The target is the ferredoxin subunit of the bifunctional 3-phenylpropionate/cinnamic acid dioxygenase, a small electron carrier.

Target sequence: MTTANGFVRVCALSELEQDTPKRVEVGQTPISIVRTEGEVYAINDICSHANVSLSEGEVEGCQIECWLHGSSFDLRTGKPSGLPATQPVPVYPVKIEGDDVLVSVTQES

The starting design was a helical minibinder of 94 residues: SIYKEIGQEMKERILREPGREMDAFMRMLRRMSKSGEISYRELKRILRAVVKEMRKVIREEKRKAKSSPKAAKRLKEERAILAEYQAQAAKLLQ

The predicted pose of the binder on its target:
Amino acid sequence: MTTANGFVRVCALSELEQDTPKRVEVGQTPISIVRTEGEVYAINDICSHANVSLSEGEVEGCQIECWLHGSSFDLRTGKPSGLPATQPVPVYPVKIEGDDVLVSVTQES
Amino acid sequence: SIYKEIGQEMKERILREPGREMDAFMRMLRRMSKSGEISYRELKRILRAVVKEMRKVIREEKRKAKSSPKAAKRLKEERAILAEYQAQAAKLLQ
């Protein structure tokens, strides 16, 4: 894997199905990769309220929803869209180079 | 799979009789978890399977609710049931 500028290749762009989260790992950091509305986002895979995977939830618009509490998070910012979540989930920069999706976990937003 | 079958069966029971069926289900899961009959991972899969099935019902009702006041009323009820289920599931997983 290439780590130039802190970016690590996590998957192929062609593997990403619209609105279907893909769980990947960078080191020990689990990340949910979401392709939606023409963009690719990377958000930490652990819901801020529970020990559950956001990749097991649902994507609608630019939001990802945790299955356990029904909390939604903005894929651009990680900010919760409504209760019960009050804490954001980290989001990460994404680069697309050809068919390579690259993510940097050292540059949290 | 067994989890999908459990999810479908329990979704139907809970939507029919929310308080009674939800309470019975959570008590059974708590007992099985404490006794070691199911692991923490298995408990999460079972709970999630029911949520997945309830969300399918809600998505369908949401489409109908745009043109049906009756469907809109059912949608409100279904969302309340799911919210209560999720609250109880979260307590069980603490």

The site combined acidic target residues (E56, E58, E60 and E65) with a loop carrying W67, L68 and H69. The binder's third helix faced the glutamates and W67, and its fourth lay against the loop. All structures here were predicted, and every verdict on binding came from scoring their interfaces, not from measurement.

## Variant 1: position 44

K to R at position 44 replaced a third-helix lysine that only grazed the target's W67. Computed binding stayed about level, so the starting design remained the current lead. The arginine formed a salt bridge with target E56, but the cost of shedding water may have offset the attraction.

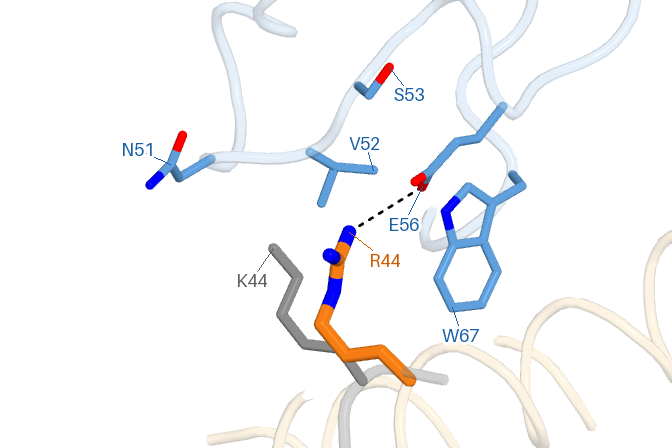
K to R at position 44 near target E56 and W67, with the old side chain gray, the new one orange and target residues blue. Dashes in these pictures mark polar contacts in a single prediction; the description keeps to bonds found in a majority of the models.

## Variant 2: position 48

R to G at position 48 removed a third-helix side chain that lay against target E56 and W67 and hydrogen-bonded to the E56 backbone. Computed binding went down sharply, and no reliable pose emerged. Glycine probably gave up those contacts and may also have loosened the helix.

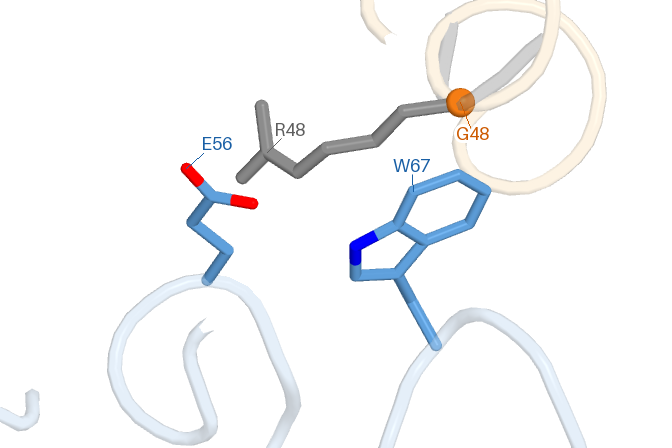
R to G at position 48, laid onto the earlier pose beside target E56 and W67.

## Variant 3: position 8

Q to K at position 8 altered a first-helix residue with no consistent target contact. Predicted binding was essentially unchanged, and the change was not kept. The lysine made no lasting contact either, presumably being too distant for its charge to matter.

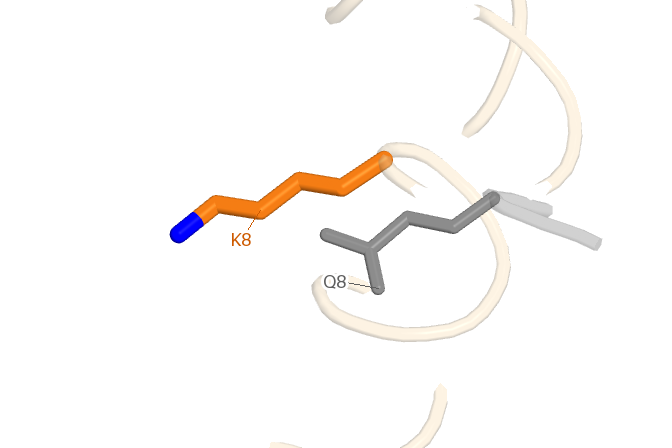
Q to K at position 8, with no target residue near enough to draw.

## Variant 4: positions 44, 62 and 86

This variant combined K to I at position 44, K to Y at position 62 and Q to I at position 86. K44 had brushed target W67, and K62 had paired with target E60. Q86, in the fourth helix, had touched target L68 and hydrogen-bonded to the W67 backbone. The variant was far inferior by the score and could not be placed with confidence. Losing polar contacts was a plausible cause, though no single change could be blamed.

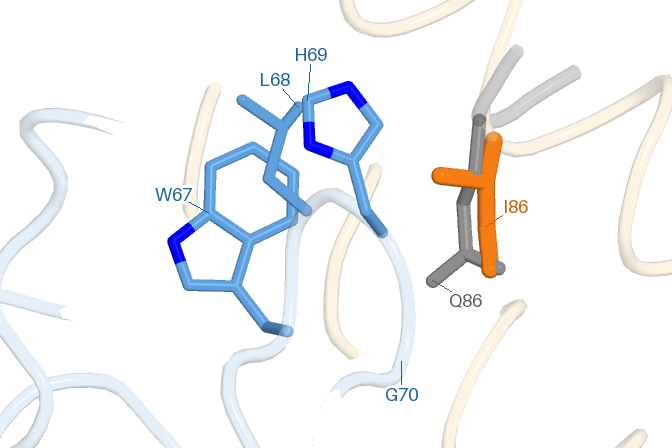
Q to I at position 86 beside target W67, L68, H69 and G70.

## Variant 5: position 86

Q to N at position 86 shortened the side chain that reached the target's W67 backbone and L68. This was predicted to weaken binding greatly, leaving the pose uncertain. Asparagine keeps the amide but is one carbon shorter, which suggested that reach mattered here.

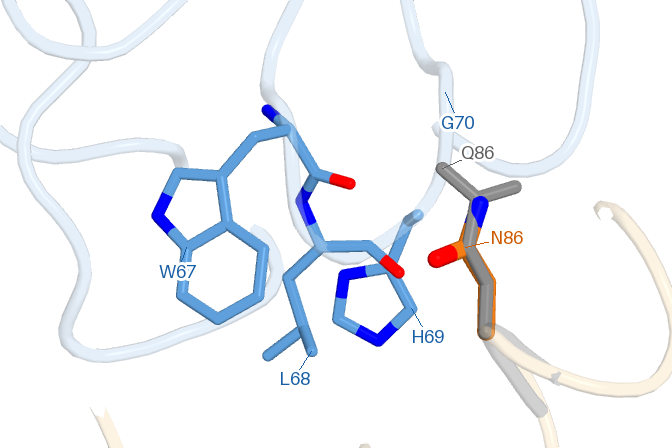
Q to N at position 86, laid onto the earlier pose by target W67 to G70.

## Variant 6: positions 55, 86 and 89

R to M at position 55 came with Q to M at position 86 and A to I at position 89. R55, in the third helix, had formed a salt bridge with target E65, touched W67 and hydrogen-bonded to the C66 backbone. Q86 had held the target loop, while A89 scarcely reached target L68. Computed binding fell steeply, with no dependable pose. Methionine cannot reproduce those polar bonds, which may explain the combined loss.

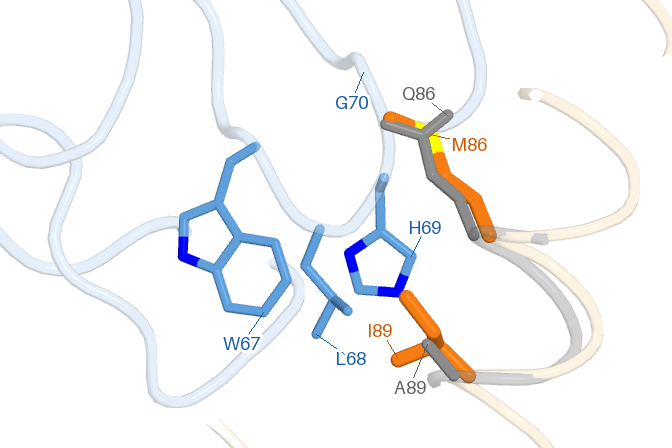
Q to M at position 86 and A to I at position 89, laid onto the earlier pose by target W67 to G70.

## Variant 7: positions 48, 51 and 59

The third helix received R to E at position 48, V to A at position 51 and R to L at position 59. R48 had contacted target E56 and W67, V51 had rested on that tryptophan, and R59 had paired with target E58. The variant was predicted to bind far more weakly, and its placement was unresolved. Charge mismatch with the acidic site and thinner packing could both have contributed.

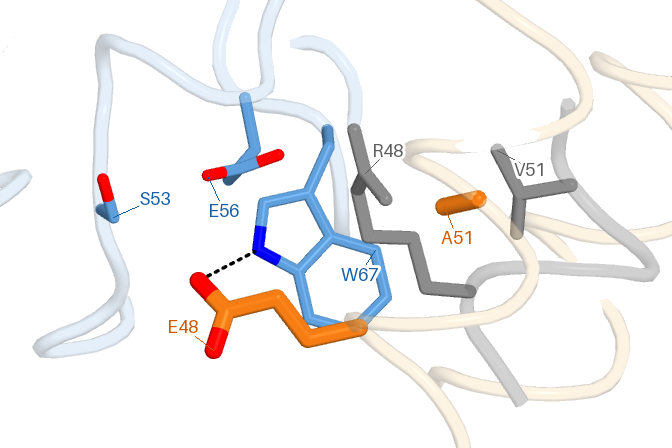
R to E at position 48 and V to A at position 51 near target E56 and W67.

## Variant 8: positions 48, 59 and 89

R to M at position 48, R to L at position 59 and A to L at position 89 replaced the arginines facing target E56 and E58 and the alanine near target L68. By the score this was much inferior, again without a trustworthy pose. Hydrophobic side chains were probably poor partners for the glutamates, although the changes were not separated.

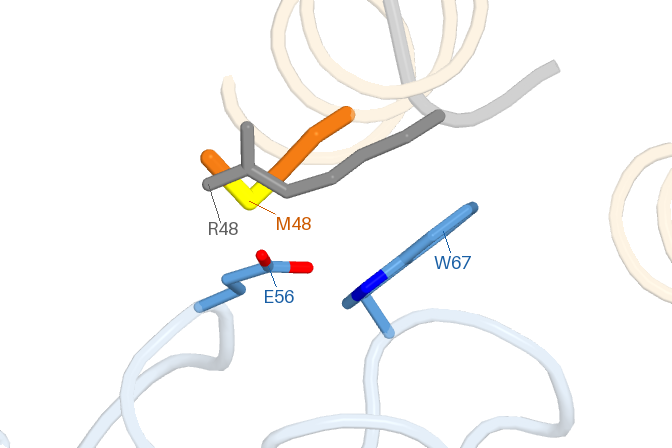
R to M at position 48 beside target E56 and W67.

## Variant 9: position 51

V to L at position 51 enlarged a residue resting on the target's W67. Computed binding went down, and the starting design was still the current lead. No firm pose was available to explain this, but the space beside the ring may have been too tight for leucine.

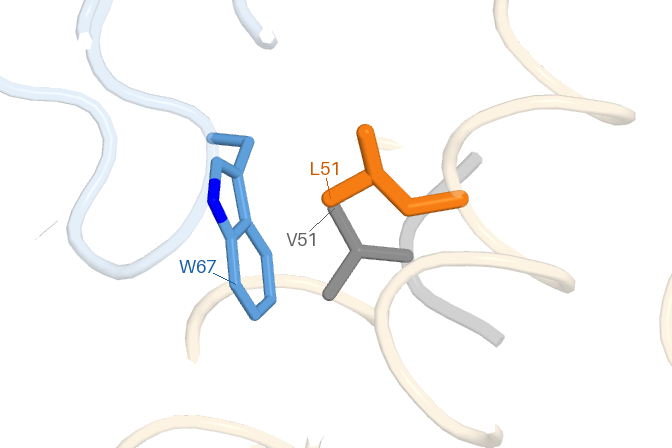
V to L at position 51 next to target W67.

## Variant 10: position 86

Q to R at position 86 replaced the glutamine contacting the target's W67 backbone and L68. The variant was predicted to bind more tightly and became the current lead. Arginine kept both contacts, touched target H69 and G70, and added a salt bridge with E65. Its length and charge likely let it serve the loop backbone and the glutamate together.

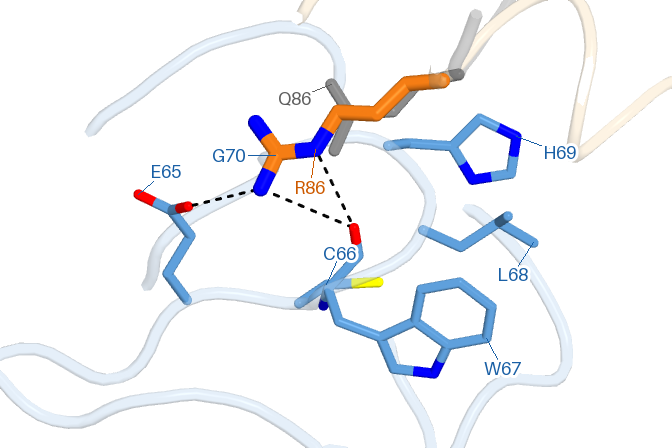
Q to R at position 86 among target residues E65 to G70.

## Variant 11: positions 55, 70 and 86

R to W at position 55 was joined by K to A at position 70 and R to Q at position 86. In the current lead, R55 had touched target E58 and paired with E65, K70 had no regular partner, and R86 had linked target E65 and the loop. Computed binding hardly moved, and the variant was set aside. W55 spread over target G57, E58, E65, C66 and W67, while Q86 lacked the salt bridge. A gain and a loss may have cancelled.

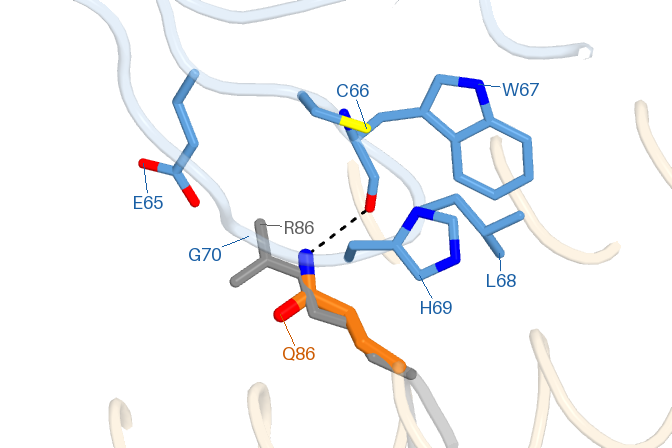
R to Q at position 86 facing target residues E65 to G70.

## Variant 12: position 55

R to W at position 55, made alone, replaced the arginine lying against target E58 and E65. Computed binding went up, giving a new current lead with both W55 and R86. The tryptophan covered target G57, E58 and W67 and hydrogen-bonded to E65, and binder R86 gained a hydrogen bond to the target's C66 backbone. With R86 already pairing with that glutamate, a broad ring was probably worth more than a second charge.

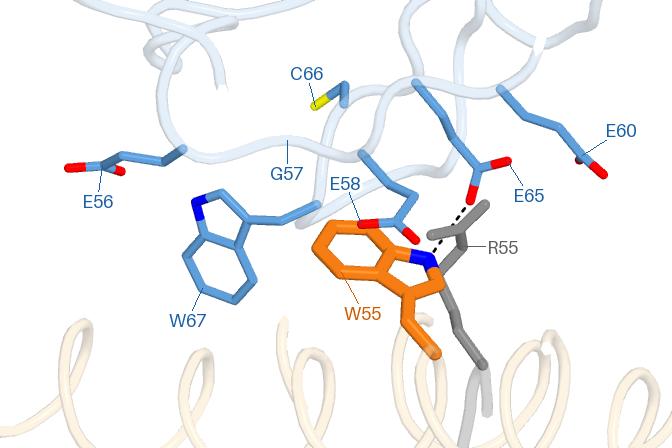
R to W at position 55 near target G57, E58, E65 and W67.

## Variant 13: position 48

R to F at position 48 put an aromatic ring where arginine had met the target's E56 and W67. It was predicted to weaken binding severely, and no convincing pose resulted. Phenylalanine cannot donate the hydrogen bond, and its rigid bulk may have fitted poorly.

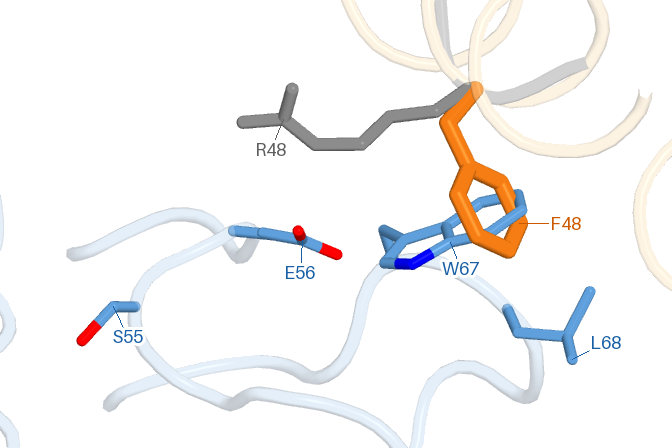
R to F at position 48, laid onto the earlier pose near target E56 and W67.

## Variant 14: position 48

R to A at position 48 trimmed the same partner of target E56 and W67 to a methyl group. The variant was inferior by the score and was dropped. Alanine still touched both residues but lost the backbone hydrogen bond, and binder W55 lost its bond to target E65. Binder K44 now bonded to the target's N51 backbone and binder K52 paired with target E56, perhaps compensating in part.

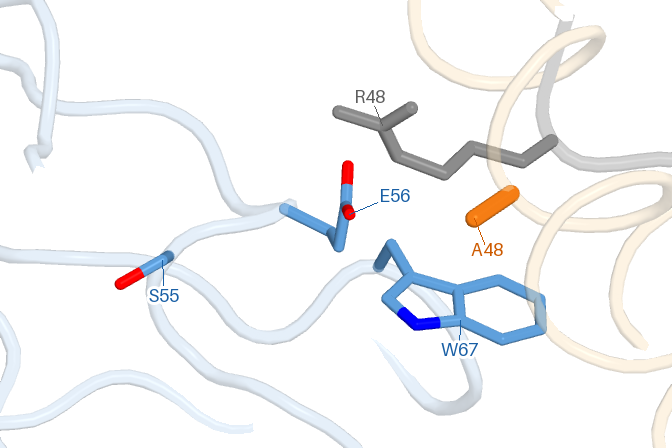
R to A at position 48 beside target S55, E56 and W67.

## Variant 15: positions 51, 55 and 93

The changes were V to M at position 51, W to K at position 55 and L to I at position 93. V51 and W55 had both met target W67, and L93, in the fourth helix, had leaned on target L68. Computed binding dropped a long way. M51 and I93 still touched the loop, and K55 paired with target E58 and E65 but lacked the ring's packing. Binder K62 lost its bridge to target E60, and binder R86 its bond to target C66. The new charge pairs apparently could not cover these losses.

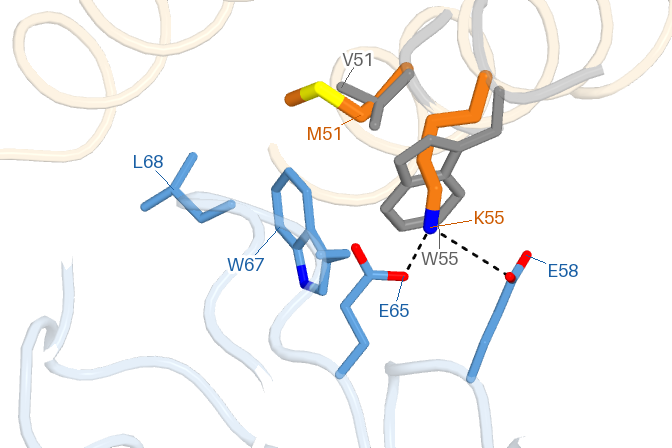
W to K at position 55 and V to M at position 51 near target E58, E65 and W67, with the old binder laid onto the new pose.

## Variant 16: positions 5, 55 and 86

E to Q at position 5 accompanied W to R at position 55 and R to Q at position 86. Binder E5 had no stable contact, whereas W55 and R86 had both engaged target E65 and W67. The variant was predicted to bind much more weakly. Q5 stayed out of the interface, and R55 and Q86 resumed roughly their starting contacts, so the loss most likely reflected undoing both earlier gains.

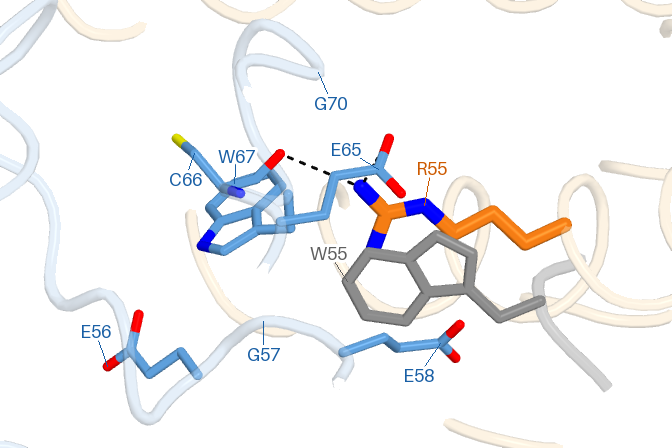
W to R at position 55 near target E58, E65, C66 and W67.

## Variant 17: positions 41, 44 and 67

R to E at position 41, K to M at position 44 and S to T at position 67 all lay in the binder's third helix. Only K44 had reached the target, skimming its W67. The variant was superior by the score and became the current lead. M44 settled against target W67, while E41 and T67 made no persistent contact. Binder R48 and K52 both formed salt bridges with target E56, although R48 lost its backbone hydrogen bond and W55 its bond to target E65. Fuller burial of the target's tryptophan was a plausible reason, but no change was tested alone.

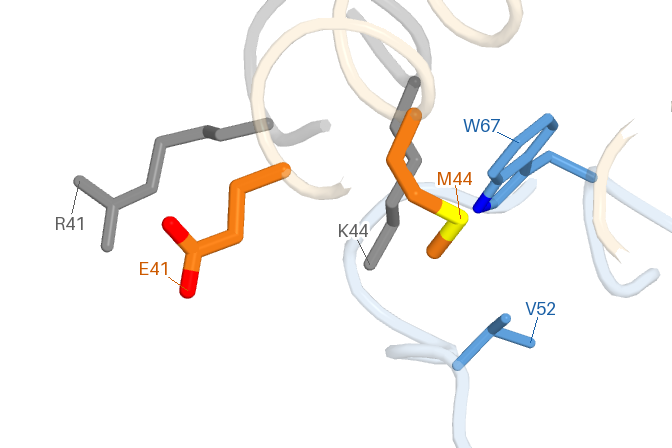
K to M at position 44 and R to E at position 41, with target V52 and W67.

## Variant 18: position 52

K to F at position 52 replaced the third-helix lysine that lay against target E56 and paired with its charge. Computed binding went down heavily, and the current lead stood. Phenylalanine found no lasting contact, suggesting that this position depended on a flexible, positive side chain reaching the glutamate.

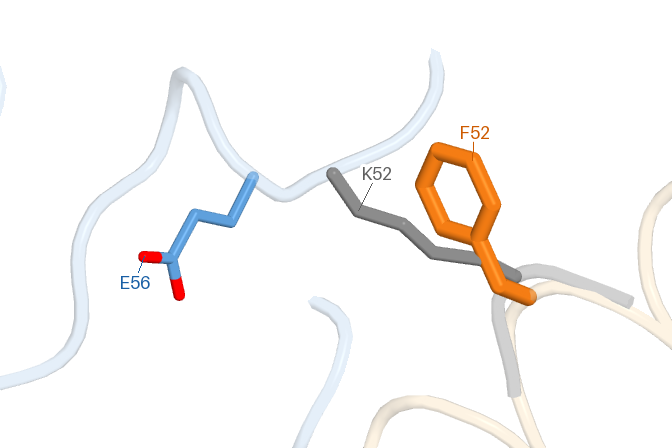
K to F at position 52 near target E56.

## The resulting design

Variant 17 was the best overall and was predicted to bind far more tightly than the start. It carried E41, M44, W55, T67 and R86.

Final sequence: SIYKEIGQEMKERILREPGREMDAFMRMLRRMSKSGEISYEELMRILRAVVKEMWKVIREEKRKAKTSPKAAKRLKEERAILAEYRAQAAKLLQ

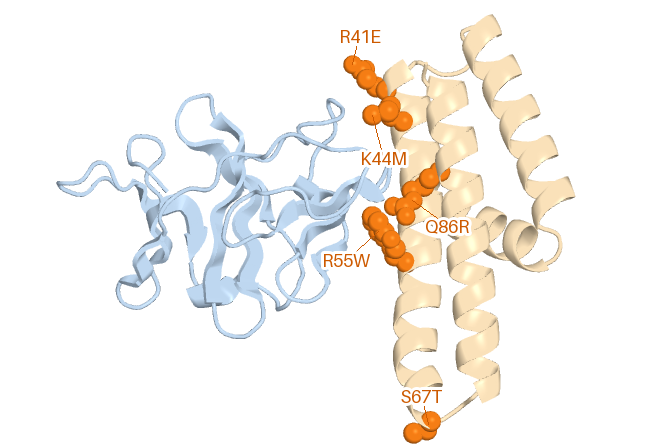
The final complex, with the target pale blue, the binder pale orange and side chains that differ from the start as orange spheres.

The predictions favored hydrophobic cover for the target's W67, supplied by binder M44, L47, V51 and W55. Valine did better than leucine at position 51, and tryptophan did better than arginine at position 55 alongside R86. Binder A90 and L93 met target H69 and L68, though neither was varied alone.

Around that core, the predictions favored long, positive binder side chains facing the target's glutamates: R48 and K52 for E56, R59 for E58, K62 for E60 and R86 for E65. Support was direct at positions 48, 52 and 86, while positions 59 and 62 were changed only in combinations. They argued against shortening the side chains at 48 or 86 and against trading these charged partners for hydrophobic residues. An extra salt bridge, as with arginine at position 44, did not by itself raise computed binding.